Packing a two-helix minibinder against a strand surface on a Streptomycetaceae regulatory protein

The chemical problem here is a surface that offers mostly grease and very little charge. The target is a regulatory protein from Streptomycetaceae, and the sequence shown may be only one domain of it. The site is built from strands lined with leucine, methionine, alanine and threonine side chains, and it is edged by loops containing small residues. A binder has few charged partners to aim for, so it has to rely on shape and apolar contact. The side chains must be large enough to cover the surface but still fit against it.

Target sequence: MARIVIRPDLTDTLHMVATPPAPKLADAATGLVATDRESGAQLYTVQLLETYDGTAQLIKVTVPEGGFDTSLTAGAVVRPVGLLATPWANVFNGQVQHGVAYRAASLASSSATGVSAAPADAPKAAKS

Starting binder, 64 residues: SKEEIEILKNLYEIVERRYNEVFAEGDSAEARETLKIYKIYLRIIAKPVKAAIERERAARAANQ

This is the structural model for those sequences.
């Protein structure tokens, strides 16, 4: 499947943990955990409240083990490093299902940068 | 969704508790900046919750 990858501009955005990281499952029926194919790291899903210009949405972000502080709790302010958005669509039994998959290389503590200064380094880390 | 609203309500309570904790620890430049940030988050979290309440009110009116 051809993949479209969007690198969102995080200027003037804020991210707060809404649901702390939990293991991502590759197969719910077997309980098989998801791992990153390249590194082998276990994958986690975290829900973040993303805000921009006084509006907000909840997004689910996949982050590898080692990319976040294991003490993260709801209410923590973070900065997703290397945030990628990948739209997807599938057909199951004639039904179209679609959504957006978010992933980040890490969640940095961003307590000092509730404004536009923090996102500048995220896109370079993902590409180098 | 109603699950997302429940998450946001819980988040609101957490941030409000942290706001009160910082406020009680005393007045400093750092405390004022933290409280300002938390106040912004509380306002932002309240918006989707308020919108959901309005949506439910509109749905109830449509069923009359």
């Amino acid at each position: 499947m051809a993949r479209i990858v969007i690198r969102p501009d995080l200027t003037d955005t804020l991210h707060m943990v809404a649901t702390p990281p939990a293991p991502k499952l590759a197969d719910a029926a077997t309980g098989l955990v998801a791992t990153d194919r390249e590194s082998g790291a276990q994958l986690y899903t975290v829900q973040l409240l993303e805000t921009y210009d006084g509006t907000a949405q909840l997004i689910k972000v996949t982050v590898p083990e080692g990319g976040f502080d294991t003490s993260l709790t709801a209410g923590a302010v973070v900065r997703p490093v290397g945030l990628l958005a990948t739209p997807w669509a599938n057909v199951f039994n004639g039904q179209v299902q679609h959504g957006v998959a978010y992933r980040a290389a890490s969640l940095a503590s961003s307590s000092a940068t509730g404004v536009s200064a923090a996102p500048a380094d995220a896109p370079k880390a993902a590409k180098s | 969704s109603k699950e997302e609203i429940e998450i946001l309500k819980n988040l609101y309570e957490i941030v409000e508790r942290r706001y009160n904790e910082v406020f009680a620890e005393g007045d400093s430049a750092e405390a004022r900046e933290t409280l300002k940030i938390y106040k912004i988050y509380l306002r932002i979290i309240a918006k989707p919750v308020k919108a959901a309440i309005e949506r439910e009110r509109a749905a109830r009116a449509a069923n009359q």

In the starting model, two binder helices lay on the target. From helix 1, I7 and L8 reached target L58, L11 sat among target M16, A18, L49 and A74, I14 met A74, and V15 met M16. R18 hydrogen-bonded to target T73 and to the backbone of G75. From helix 2, Y41 covered target L14, M16 and V77, I44 met T51, I45 met L49, and K47 hydrogen-bonded to the backbone of G54. Everything below, poses and verdicts alike, was computed by structure prediction; nobody measured any of it. Each trial was compared with the incumbent, the best design up to that point.

Trial 1 was I37L, on helix 2. The old isoleucine sat at the margin, with only a glancing contact to target S111. The outcome of I37L for engagement of the target was a predicted improvement, and the edit was carried forward. The new leucine lightly touched target L14 and T113 instead, while binder L8 lost its contact with L49. Contacts this slight don't really explain the gain, though leucine may simply suit the edge near L14 better.

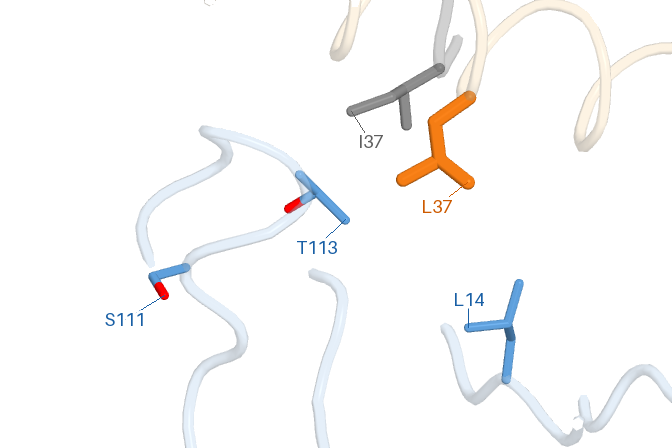
Close-up of I37L, with the old side chain in gray, the new one in orange, and target residues L14, S111 and T113 in blue. In every panel, a dashed line is a polar contact in that particular model; the text follows the consensus of the predictions, so the two can differ.

Trial 2 was L11I, in the middle of helix 1. The leucine being replaced packed against target M16, A18, L49 and A74. With L11I applied, binding to the target was presumably reduced, and the incumbent stayed. The isoleucine kept only A18. The two side chains are equally greasy, so the likely problem is shape: isoleucine branches closer to the backbone and seems to fill this spot less well.

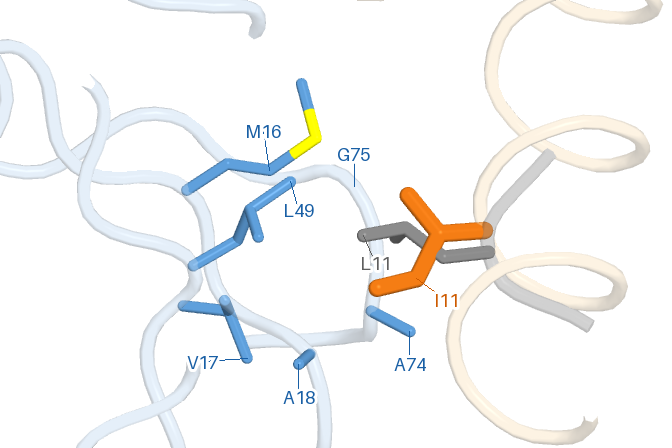
Close-up of L11I beside target residues M16, V17, A18, L49, A74 and G75.

Trial 3 was I7T, near the start of helix 1. I7 packed on target A18 and L58. The predicted binding call for I7T was unchanged relative to the incumbent, which was kept. The threonine held on to L58 but gave up A18. Threonine is smaller and more polar, yet it still has a methyl group to offer, which may be why the swap was tolerated.

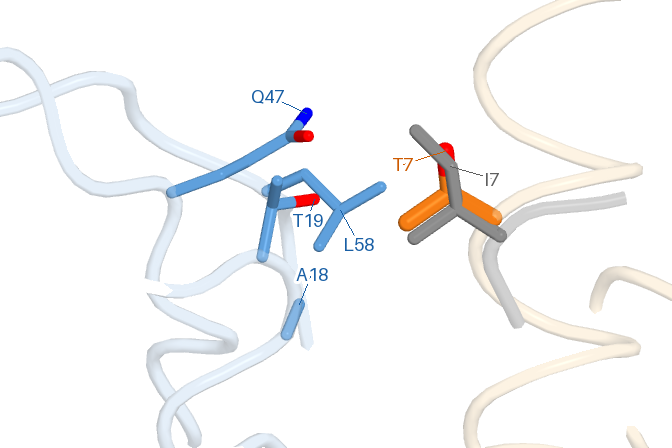
Close-up of I7T with target residues A18, T19, Q47 and L58.

Trial 4 was L8I, one residue further along helix 1. In the incumbent, L8 packed on target L58. As a result of L8I, predicted affinity toward the target was lost, so the edit was dropped. The isoleucine still packed on L58, so the listed contacts don't account for the drop. A poorer fit from the different branching is possible, but that is a guess.

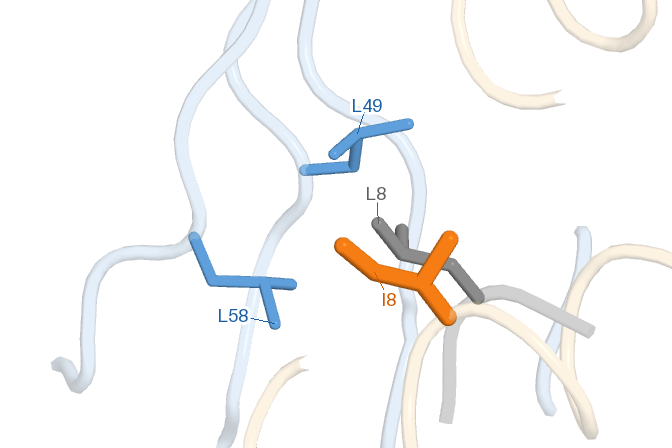
Close-up of L8I with target residues L49 and L58.

Trial 5 was L11E, back at the central helix 1 position, where the leucine covered target M16, A18, L49 and A74. The outcome of L11E for engagement of the target was a large predicted loss, and the incumbent stood. The model did not settle on a reliable placement for the glutamate, so no new contacts can be read from it. The likely reason is charge: a carboxylate gains little among apolar side chains and pays to give up its water.

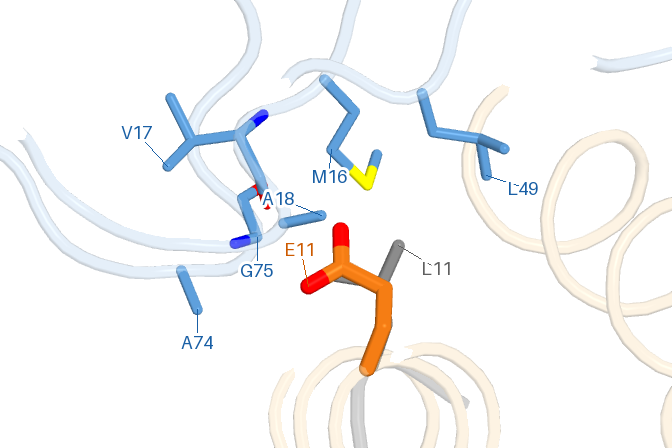
Close-up of L11E with target residues M16, V17, A18, L49, A74 and G75.

Trial 6 was I7D, at the helix 1 position that packed on target A18 and L58. With I7D applied, binding to the target was presumably much reduced, and the edit was not kept. Again the prediction gave no dependable pose for the new side chain. Threonine had been tolerated here, so some polarity seems acceptable, but the negative charge of aspartate probably is not.

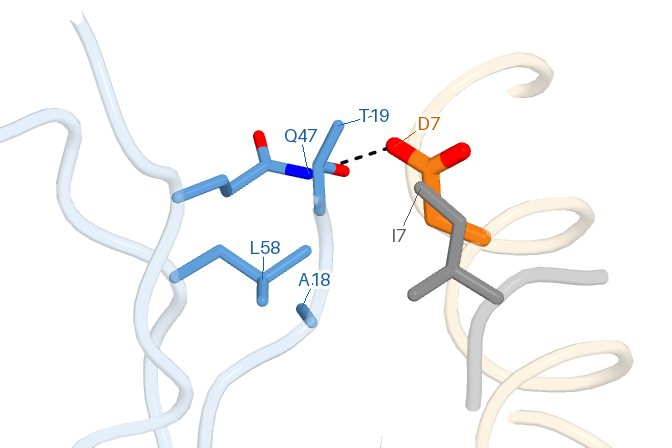
Close-up of I7D with target residues A18, T19, Q47 and L58.

Trial 7 was a double edit, L11V/Y41W. L11 touched target M16, A18, L49 and A74 from helix 1, and Y41 covered L14, M16 and V77 from helix 2. The predicted binding call for L11V/Y41W was far weaker relative to the incumbent, which stayed in place. Neither new side chain was placed with any confidence. One edit shrinks a side chain and the other enlarges one, so either change in size could have disturbed the packing, and this trial alone can't say which.

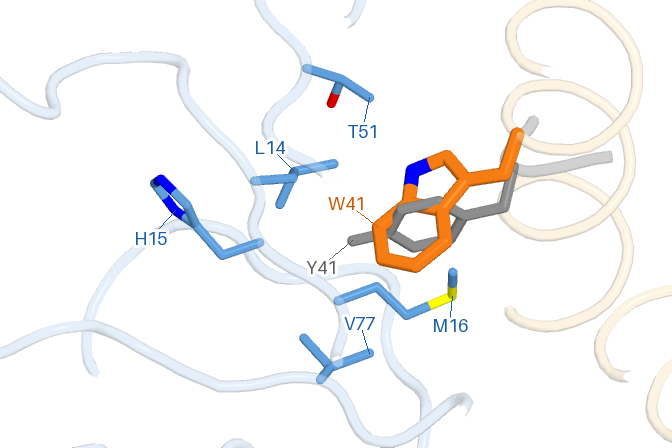
Close-up of Y41W, from the double edit, with target residues L14, H15, M16, T51 and V77.

Trial 8 was T34H/K47H, both on helix 2. T34 packed on target T113, and K47 hydrogen-bonded to the backbone of target G54. As a result of T34H/K47H, predicted affinity toward the target was lost, and the incumbent was retained. Neither histidine made a lasting contact with the target. Losing the lysine's hydrogen bond may have contributed, but the two edits came together and can't be separated.

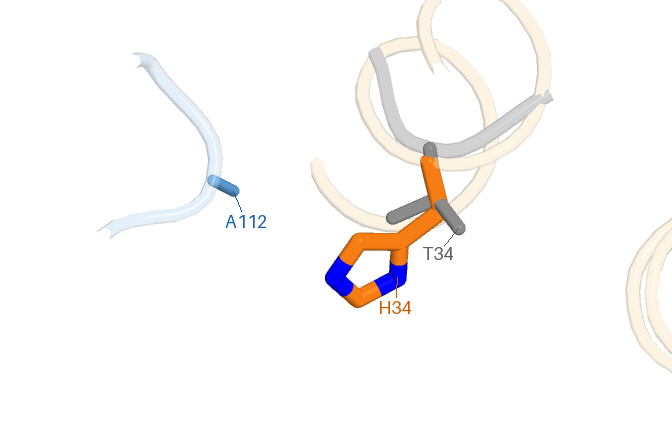
Close-up of T34H, from the double edit, with the old binder laid onto the new pose and target residue A112 drawn.

Trial 9 was L11V on its own, at the helix 1 leucine that met target M16, A18, L49 and A74. The outcome of L11V for engagement of the target was a predicted loss, so leucine stayed. The valine's pose was not reliable enough to read contacts from. Valine is smaller, which probably leaves this spot underfilled. This loss was milder than that of L11V/Y41W, which hints that the tryptophan did harm of its own.

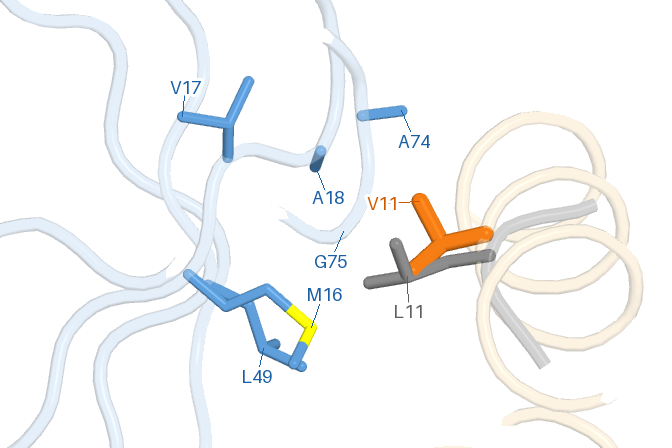
Close-up of L11V with target residues M16, V17, A18, L49, A74 and G75.

Trial 10 was Y41F, on helix 2. The tyrosine packed on target L14, M16 and V77. With Y41F applied, binding to the target was presumably enhanced, and the edit joined I37L in the incumbent. The phenylalanine packed on L14, H15, M16 and T51, and binder L37 now packed on L14 and V77. The likely reason is polarity: the ring stays, but the hydroxyl no longer has to sit against an apolar surface.

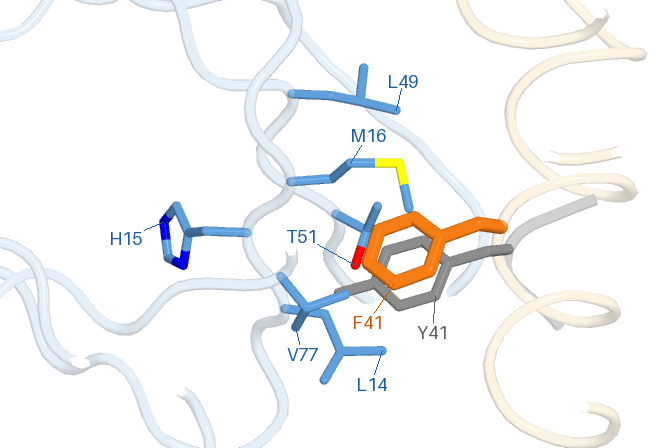
Close-up of Y41F with target residues L14, H15, M16, L49, T51 and V77.

Trial 11 was V15L, on helix 1, where the valine packed on target M16. The predicted binding call for V15L was weakened relative to the incumbent, and valine was kept. The leucine packed on M16 just as the valine had, so the contacts don't explain the result. The extra bulk may be more than this spot can take.

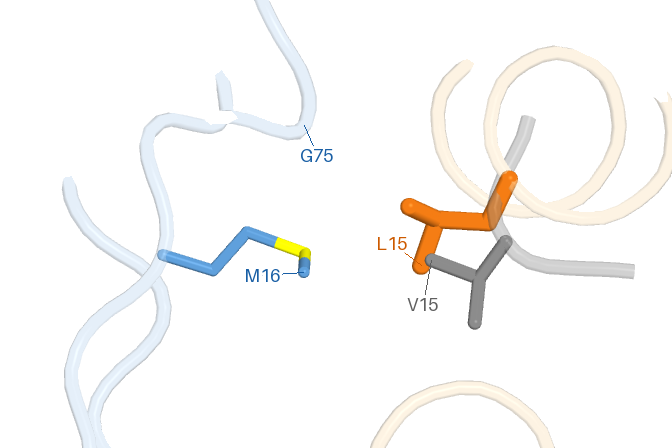
Close-up of V15L with target residues M16 and G75.

Trial 12 was L8N/L37K, one edit on each helix. L8 packed on target L58, and L37 packed on L14 and V77. As a result of L8N/L37K, predicted affinity toward the target was lost, and neither edit was carried forward. The asparagine only grazed L49, and the lysine kept L14 but not V77. Binder I40 picked up a contact with L14, evidently without making up the difference. Putting a polar and a charged group where leucines had packed probably cost binding, though the shares are unknown.

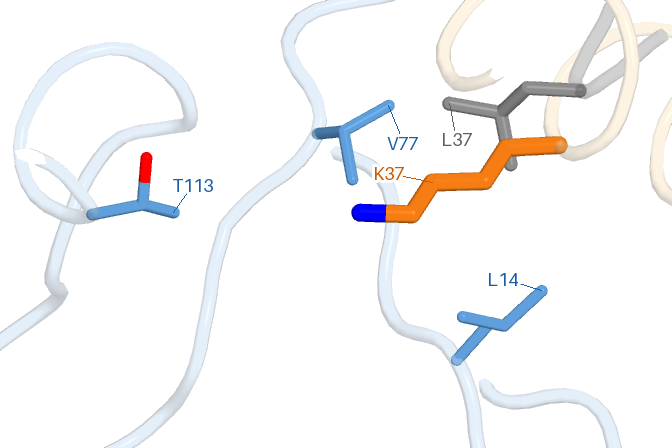
Close-up of L37K, from the double edit, with target residues L14, V77 and T113.

Trial 13 was T34A, on helix 2. In the incumbent, T34 made only marginal contact with target T113. The outcome of T34A for engagement of the target was, by prediction, no change, and the incumbent was kept. The alanine made no steady contact, while binder Y38 gained M16 and F41 gained L49. A residue that contributes so little can probably be trimmed without much effect.

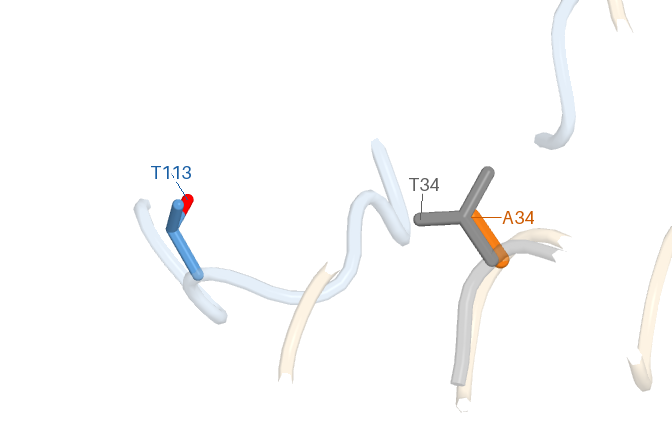
Close-up of T34A with target residue T113.

Trial 14 was K2L/P48L. K2, at the start of helix 1, and P48, on helix 2, both lacked steady contact with the target. With K2L/P48L applied, binding to the target was presumably enhanced, and both edits were carried forward. L48 packed on target A56, while L2 still touched nothing steadily. F41 gained L49 but lost H15, E4 lost L58, and L37 lost V77. The new apolar contact at A56 is a plausible source of the gain, but the edits were never tested apart.

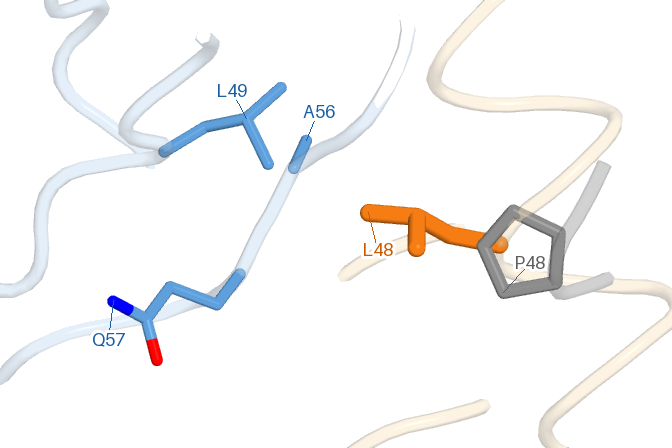
Close-up of P48L, from the double edit, with target residues L49, A56 and Q57.

Trial 15 was L37V, on helix 2, where the leucine now only brushed target L14, V77 and T113. The predicted binding call for L37V was unchanged relative to the incumbent, which was kept. The valine brushed L14 alone. With contact this light at the edge, a slightly smaller apolar side chain probably makes little difference.

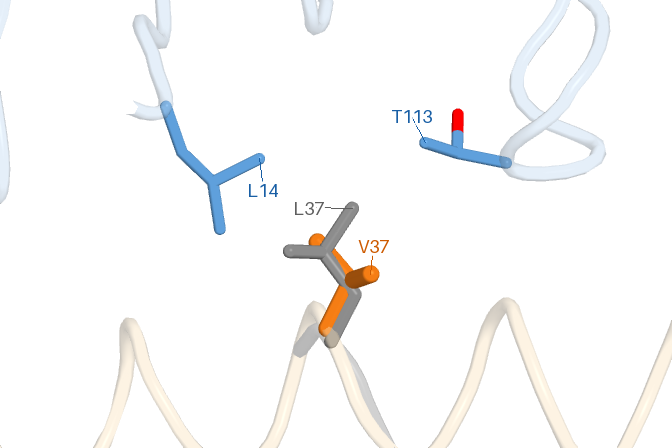
Close-up of L37V, with the old binder laid onto the new pose and target residues L14 and T113 drawn.

Trial 16 was I40F, on helix 2 beside F41. In the incumbent, I40 had no steady contact with the target. As a result of I40F, predicted affinity toward the target was gained, and the edit was carried forward. The phenylalanine packed on target L14 and T51. Its larger apolar ring probably covers surface that isoleucine left open.

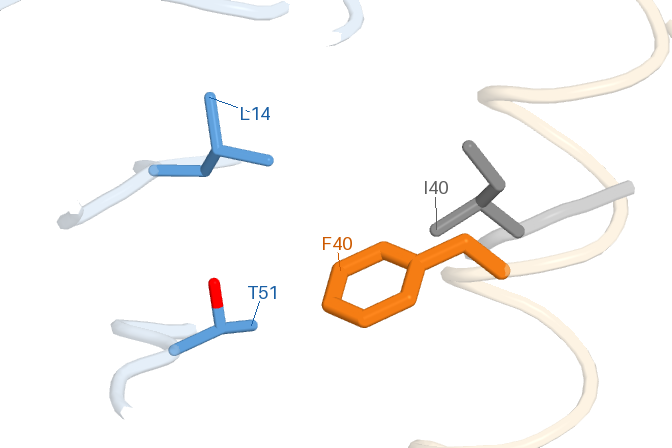
Close-up of I40F with target residues L14 and T51.

The overall best design is therefore the one from trial 16, carrying K2L/I37L/I40F/Y41F/P48L. It was predicted to be far better than the start, with a confidently modelled interface.

Final binder: SLEEIEILKNLYEIVERRYNEVFAEGDSAEARETLKLYKFFLRIIAKLVKAAIERERAARAANQ

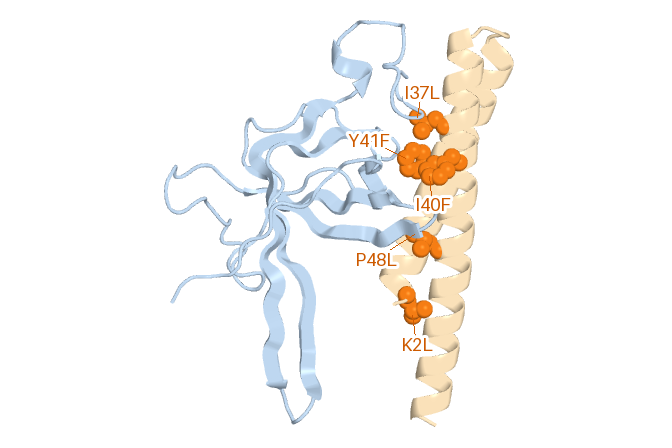
The whole final complex, with the target in pale blue, the binder in pale orange, and the side chains that differ from the start as orange spheres.

So what does this target want, as far as the predictions go? They favor an apolar binder face of well-fitted side chains. On helix 1, keep leucine at position 11, against target M16, A18, L49 and A74: isoleucine and valine were worse there, and glutamate far worse. Keep leucine at position 8, against L58, since isoleucine was worse. Asparagine also lost there, but only alongside L37K. Valine is favored over leucine at position 15, facing M16. Position 7 is more forgiving: threonine matched isoleucine, but aspartate was far worse.

On helix 2, the predictions favor phenylalanine at positions 40 and 41, over L14 and T51, with F41 also reaching M16 and L49. Tryptophan at 41 looks risky, though it was tried only with L11V. Leucine at 48 is a reasonable choice against A56, with the caveat that it arrived with K2L. Position 37 wants something apolar but isn't fussy, as leucine and valine came out level. Position 34 matters little, given that alanine was neutral. I14 on A74, I44 on G54 and I45 on L49 complete the modelled interface, but they were never varied.

What to avoid is mainly acidic side chains on the helix 1 face, and then swaps that keep the greasiness but change the shape at positions 8, 11 and 15. Be wary too of replacing K47, whose hydrogen bond to the G54 backbone disappeared in a losing double edit.